# Designing a minibinder against a polymerase beta nucleotidyltransferase domain

An aspartate sits on one helix of this target, its negative charge set among the nonpolar side chains of an isoleucine, a leucine and an alanine. The target is a polymerase beta nucleotidyltransferase domain-containing protein from Campylobacterales, possibly a single domain of it.

Target sequence: MIGLSDSELQTLRDVFARFPDISEVILFGSRARGTHRPSSDVDLALKGENLSIDTLAKLRYILEEETNLPYFFDVVIYDRVENEALKREIDGGEKI

Starting minibinder, 87 residues: MSLEERLRERHEELLERLVEFVGDKEEGERLKKLLSWENAPPGMLISYVRTYQPQGFRGSENVEARNRLSKALREFEAAYEEVKAAQ

Structures and outcomes alike are computed rather than measured, with each mutation's effect inferred from how a model rates the predicted interface.

The aspartate is target D54. At the start it forms a salt bridge with R30 on binder helix 2 and a hydrogen bond with Y48 on binder helix 3. Helix 3 lies along the target from I53 to Y61, while Y80 on binder helix 4 hydrogen-bonds to target E65.

All mutations are in the binder. Each candidate is made from and compared with the parent sequence, the best design so far.

## R30E and L34F

With R30E and L34F, both in helix 2, computed binding goes down sharply. In the parent, R30 pairs with target D54 and L34 only grazes it. The candidate cannot be placed reliably, so its contacts are unknown. Repulsion between the new glutamate and D54 is a plausible cause, although the bulkier phenylalanine may contribute.

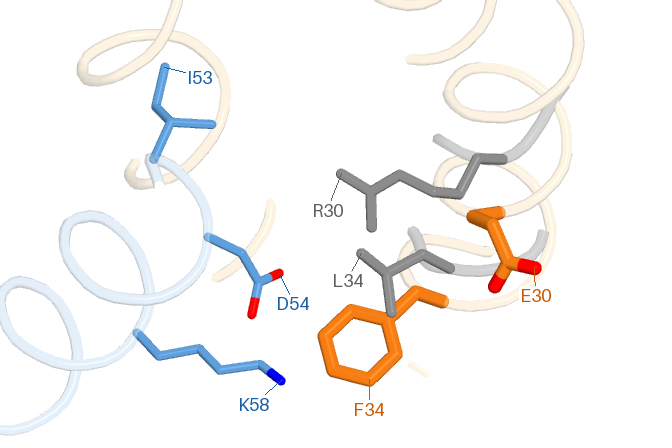
R30E and L34F near target I53, D54 and K58, with old side chains in gray, new ones in orange and target residues in blue. Dashes in these pictures mark polar contacts in a single prediction; the discussion ignores those that don't recur across predictions.

## Y48H

Y48H, in helix 3, is far inferior by the score. The parent's tyrosine hydrogen-bonds to target D54 and rests against both D54 and A57, whereas the histidine candidate has no dependable binding geometry. Histidine can also donate a hydrogen bond, but it is probably too short to do the same work.

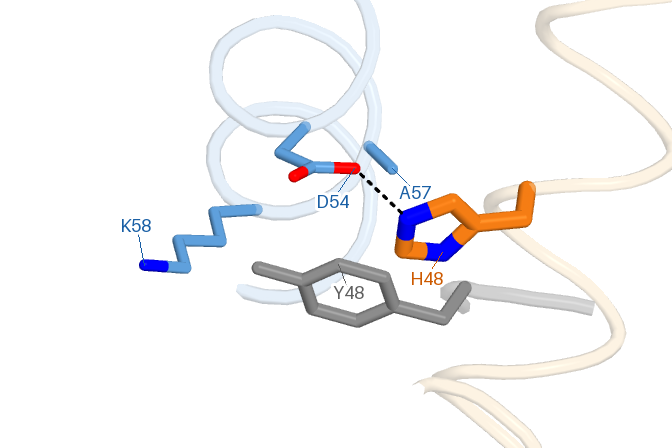
Y48H beside target D54, A57 and K58.

## Y48L

When Y48L puts a leucine at the same position, predicted affinity falls steeply. Again the model settles on no convincing complex. Leucine has neither a flat ring nor a hydroxyl for target D54, which suggests that hydrophobicity alone is not enough here.

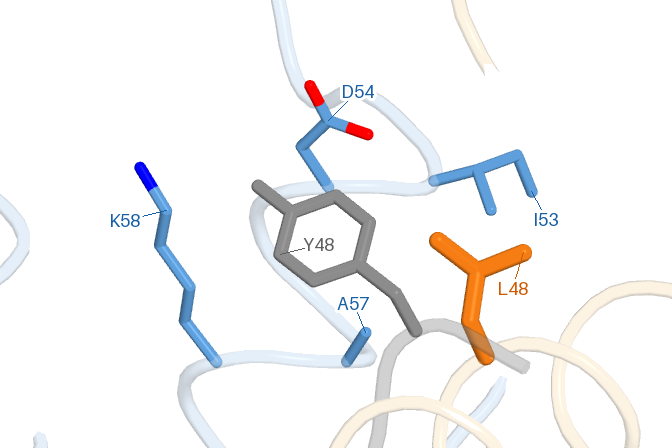
Y48L with target I53, D54, A57 and K58.

## E27D and P41L

The pair E27D and P41L sends computed binding far down. In the parent, E27 of helix 2 brushes target I53, and P41, in the loop before helix 3, leans on target Y61. The candidate's placement is uncertain. Losing the rigid proline may disturb the loop and its contact with the aromatic ring, but the two mutations are not tested separately.

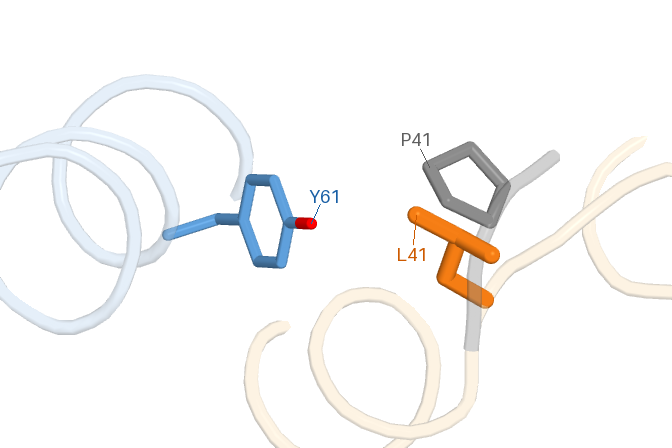
P41L next to target Y61.

## R30Q and L34D

Combining R30Q with L34D makes predicted affinity fall a long way. The salt bridge to target D54 disappears, and neither new residue keeps a consistent contact. The pair removes a positive charge and adds a negative one near the target's carboxylate, and either change could be costly.

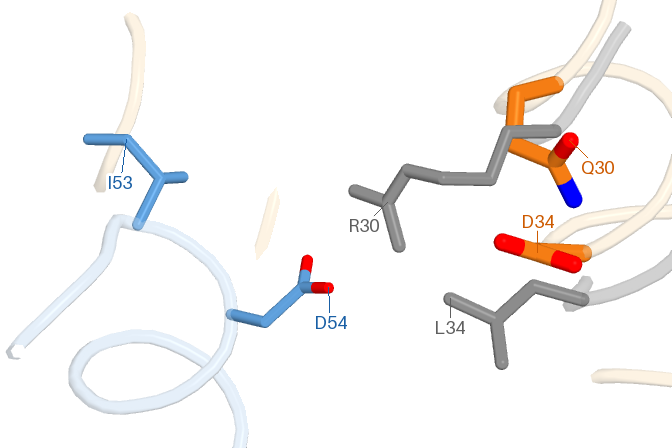
R30Q and L34D opposite target I53 and D54.

## P54L and K71A

With P54L in helix 3 and K71A in helix 4, computed binding goes up. Binder P54 has no lasting contact, but the leucine reaches target strand residues D74 and V76. Its neighbour Q55 now meets target L56 and hydrogen-bonds to the backbone of target I77. Binder R50 also comes close to target R60, despite their like charges.

Position 71 stays off the interface, so P54L is the likelier cause, though it is not isolated. Leucine adds nonpolar surface and restores the backbone NH that proline lacks. This candidate becomes the parent sequence.

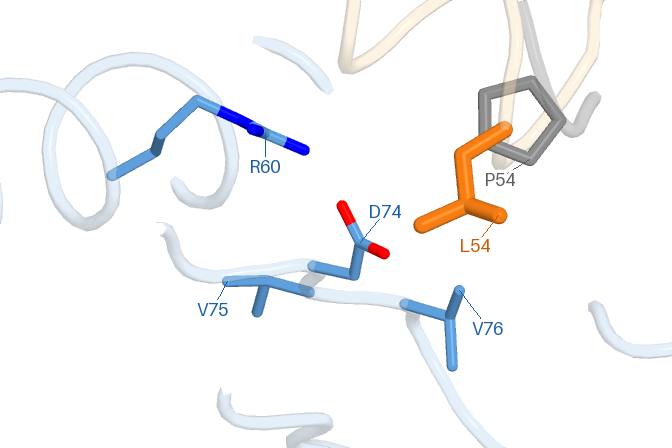
P54L with target R60, D74, V75 and V76, the old binder laid onto the new pose.

## L34F and Y48R

The candidate carrying L34F and Y48R is far inferior to its parent by the score. Parent Y48 covers target I53, D54 and A57 and hydrogen-bonds to D54, which L34 only skims. Arginine could in principle pair with the aspartate, yet no trustworthy complex emerges. A flexible, charged chain may be a poor substitute for the ring, and L34F may add to the loss.

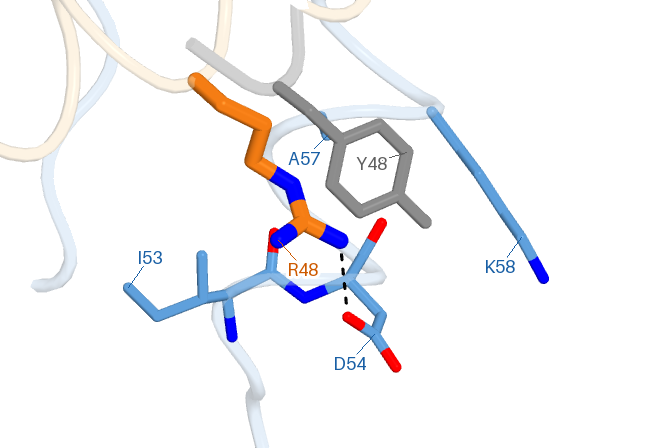
Y48R near target I53, D54, A57 and K58.

## R30T and L34V

Predicted affinity falls heavily with R30T and L34V. The binder's position becomes too uncertain to read contacts from. Threonine is short and neutral, so it cannot reproduce the salt bridge from R30 to target D54. That probably matters more than shortening L34, whose contact is marginal.

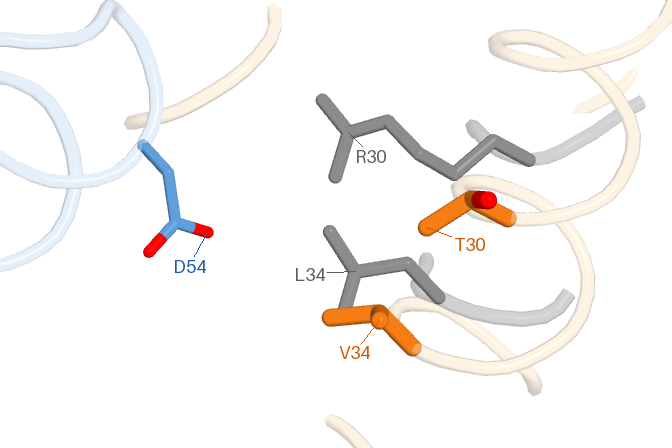
R30T and L34V around target D54.

## R30T and L54Q

Pairing R30T with L54Q also drives computed binding far down. T30 loses hold of target D54. Binder Q54 still touches target D74, but trades the leucine's contact with V76 for hydrogen bonds to target R60 and the V75 backbone.

Nearby, binder T51 gains a hydrogen bond to target R60, binder F57 meets target I53, and binder Q55 shifts its backbone partner from target I77 to V75. These new contacts apparently do not repay what is lost.

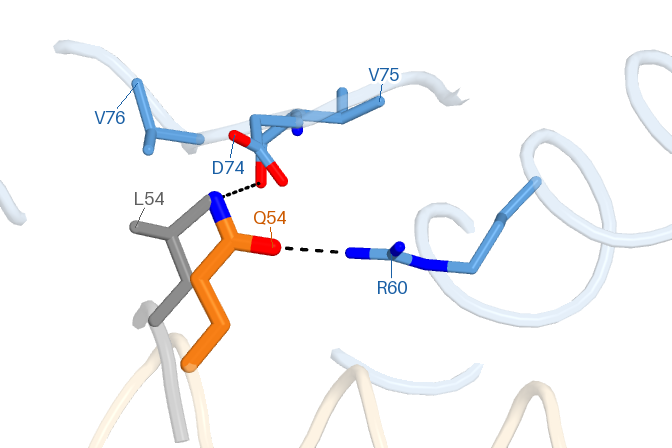
L54Q among target R60, D74, V75 and V76.

## K33E and Y52L

With K33E in helix 2 and Y52L in helix 3, predicted affinity rises. Position 33 has no regular target contact before or after, and L52 touches target I53 more lightly than the tyrosine does. The gains lie elsewhere: binder M44 settles against target A57 and K58, and binder R58 forms a salt bridge with target E82, although binder Q55 leaves target L56.

The smaller side chain may let the helix seat differently, but the contacts at the mutated positions do not explain the gain. Both mutations pass into the parent sequence.

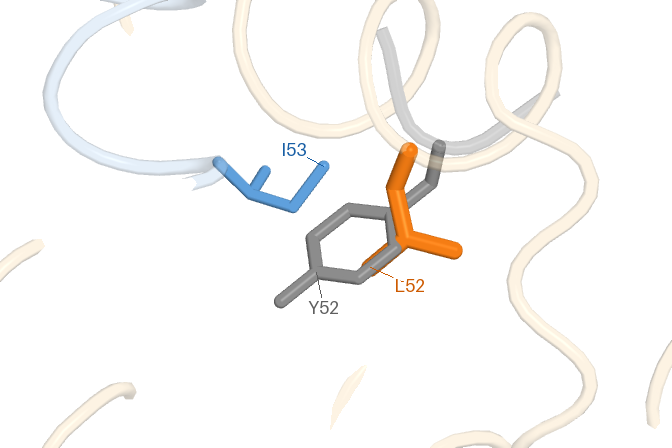
Y52L beside target I53.

## S47D and F57E

S47D with F57E proves far inferior by the score. In the parent, S47 of helix 3 fits against target R60 and Y61 and hydrogen-bonds to the backbone of target A57 and Y61. Binder F57, in a loop, has no persistent contact. The candidate yields no reliable arrangement. Aspartate probably fits poorly in this close space and lacks serine's hydrogen-bond donor, though F57E may share the blame.

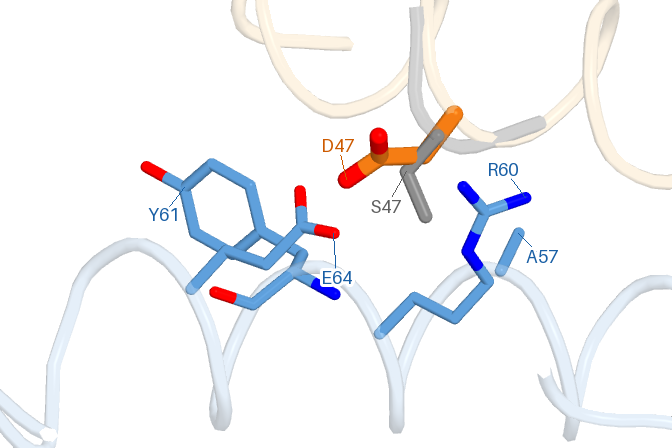
S47D with target A57, R60, Y61 and E64.

## K84E

Under the single mutation K84E, computed binding goes down. The lysine, on helix 4, makes only glancing contact with target E65. The glutamate has no stable contact, and the hydrogen bond from binder Y80 to E65 is lost too. Repulsion between the carboxylates is a reasonable inference, so charge can matter even at the rim of an interface.

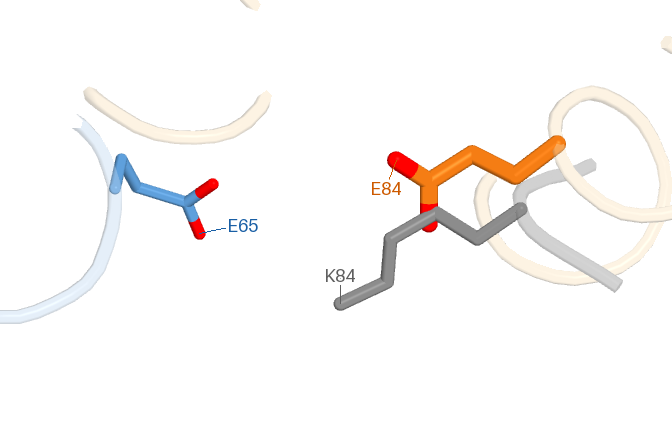
K84E opposite target E65.

## T51L and L54F

Enlarging two helix 3 residues through T51L and L54F makes predicted affinity fall sharply. L51 keeps the threonine's contacts with target I53, L56 and A57, but F54 loses the leucine's hold on target D74, V75 and V76. Binder M44 leaves target A57, while binder S47 moves against A57 and gives up its R60 contact and Y61 backbone hydrogen bond. Extra bulk at one or both positions seems to shift the helix.

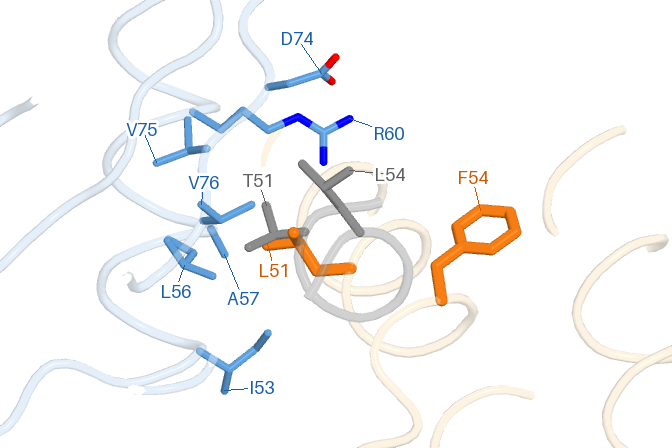
T51L and L54F with target I53, L56, A57, R60 and strand residues D74 to V76.

## L54Q

On its own, L54Q is inferior by the score. The glutamine exchanges contact with target D74, V75 and V76 for a hydrogen bond to target R60. Binder T51 also bonds to R60, but binder S47 and R50 stop resting against it, and binder Q55 parts from target V76. Covering the strand appears to be worth more than these hydrogen bonds, which must compete with water.

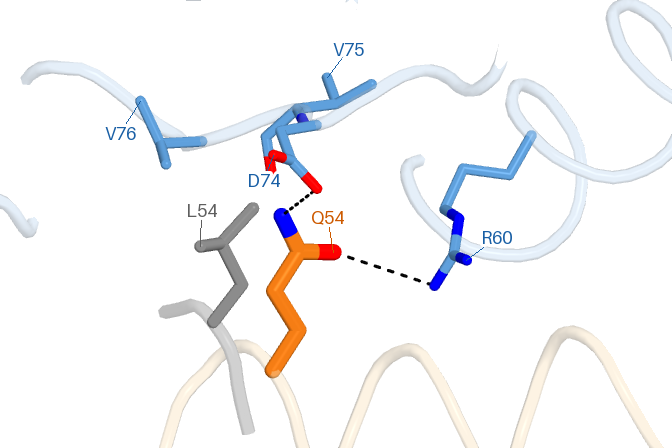
L54Q near target R60, D74, V75 and V76.

## L52Y and F57H

When L52Y restores the original tyrosine alongside F57H, computed binding goes down. Y52 presses more fully on target I53, and binder position 57 remains off the interface. Binder Q55 regains target L56, while binder M44 loses target A57 and K58. This reverses several changes seen with K33E and Y52L, supporting the idea that position 52 affects how the helix sits, although F57H may also play a part.

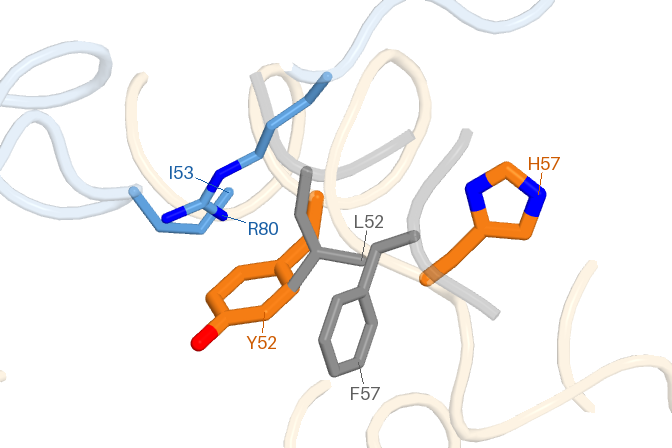
L52Y and F57H with target I53 and R80.

## T51V

Predicted affinity rises with T51V. Valine has nearly the shape of threonine, with a methyl in place of the hydroxyl. It keeps target I53 and L56 and contacts R60 instead of A57. Binder S47 now nestles against A57 and swaps its hydrogen bond to that residue's backbone for one to R60, while binder L54 lets go of target V75.

The likely benefit is a nonpolar group beside two hydrophobic side chains, with little added bulk. V51 joins the parent sequence.

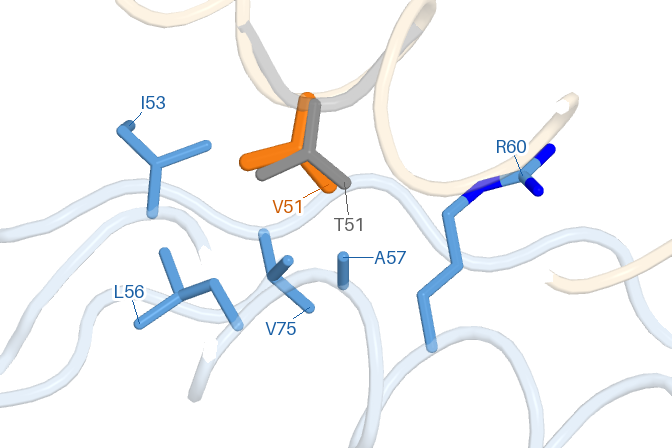
T51V among target I53, L56, A57, R60 and V75.

## Y48V and L54V

Y48V and L54V together take computed binding down steeply. The parent's Y48 spans target I53, D54 and A57, and its L54 reaches target D74 and V76. The model cannot dock the candidate with any certainty. Valine is shorter than both residues and cannot hydrogen-bond to D54 through its side chain. Given Y48H and Y48L, losing the tyrosine may be explanation enough.

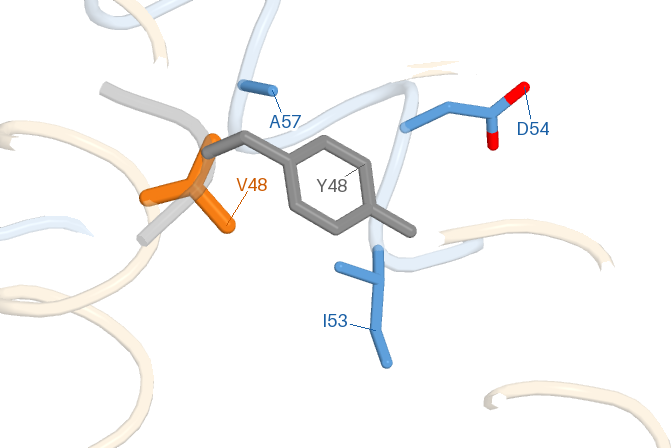
Y48V beside target I53, D54 and A57.

## V51E and Y80H

By the score, V51E with Y80H is far inferior. E51 forms a salt bridge with target R60 and lies against I53, L56 and A57, while H80 loses the tyrosine's hydrogen bond and contact with target E65. Binder S47 no longer hydrogen-bonds to R60, and binder R50 moves away from it. The new salt bridge may be outweighed by a charge on nonpolar surface, by the loss at E65, or by both.

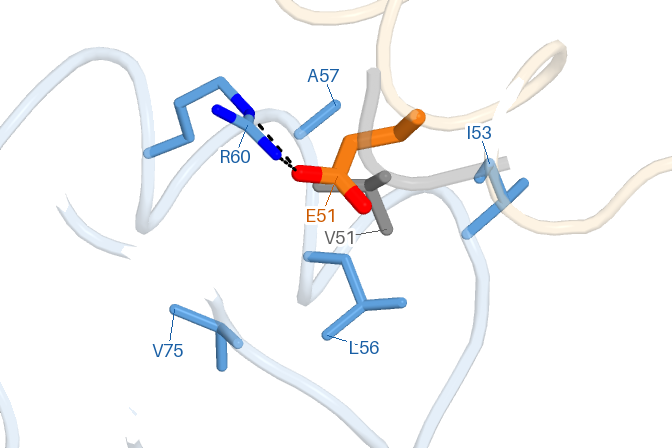
V51E with target I53, L56, A57, R60 and V75.

## Q55V

With Q55V in helix 3, predicted affinity falls greatly. The glutamine touches target I53, V76 and I77 and hydrogen-bonds to the I77 backbone, whereas valine keeps only I53. Binder M44 also loses target A57, which binder V51 gains, and binder S47 abandons target R60 for the A57 backbone. Glutamine's length and amide probably help tie the helix to the target strand.

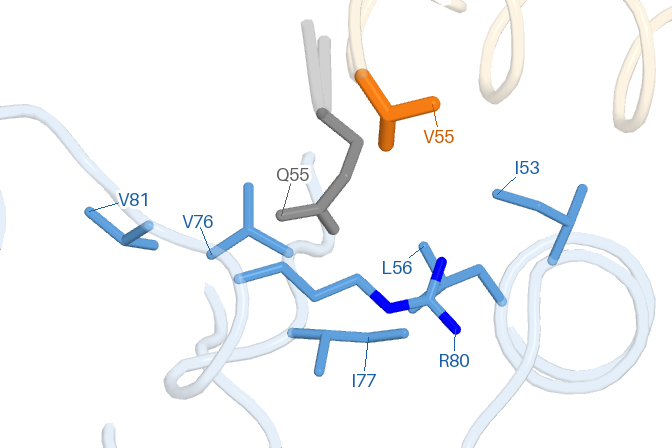
Q55V near target I53, L56, V76, I77, R80 and V81.

## The design with K33E, T51V, Y52L, P54L and K71A

The best design is the T51V candidate, which also carries P54L, K71A, K33E and Y52L. It is far superior to the starting sequence by the score, and its interface is predicted with confidence.

Final sequence: MSLEERLRERHEELLERLVEFVGDKEEGERLKELLSWENAPPGMLISYVRVLQLQGFRGSENVEARNRLSAALREFEAAYEEVKAAQ

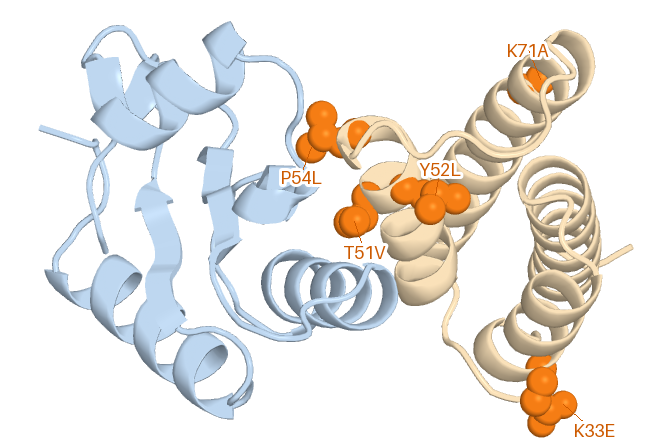
The whole final complex, with the target in pale blue, the binder in pale orange and side chains that differ from the start as orange spheres.

## What this target wants from a binder

The predictions favor two partners for target D54: an arginine at binder position 30 and a tyrosine at 48. Every candidate lacking either fares far worse. The evidence is cleaner for Y48, since R30 is only ever changed together with another residue.

Along binder helix 3, they favor a valine at 51 against target I53 and L56, a leucine at 54 over target D74 and V76, and a glutamine at 55 reaching the target I77 backbone. Single mutations support all three. Paired mutations give weaker support for a small serine at 47, a leucine at 52 and a loop proline at 41. Binder M44 covers target A57, K58 and Y61, and binder Y80 hydrogen-bonds to target E65, with lysine preferred to glutamate nearby at 84.

The predictions disfavor acidic residues facing target D54 or E65. They also appear to disfavor negative charge at binder positions 47 and 51, and added bulk at 51 and 54 together. An extra hydrogen bond or salt bridge to target R60 does not raise computed binding in the candidates that give up the strand contacts or other anchors along the way.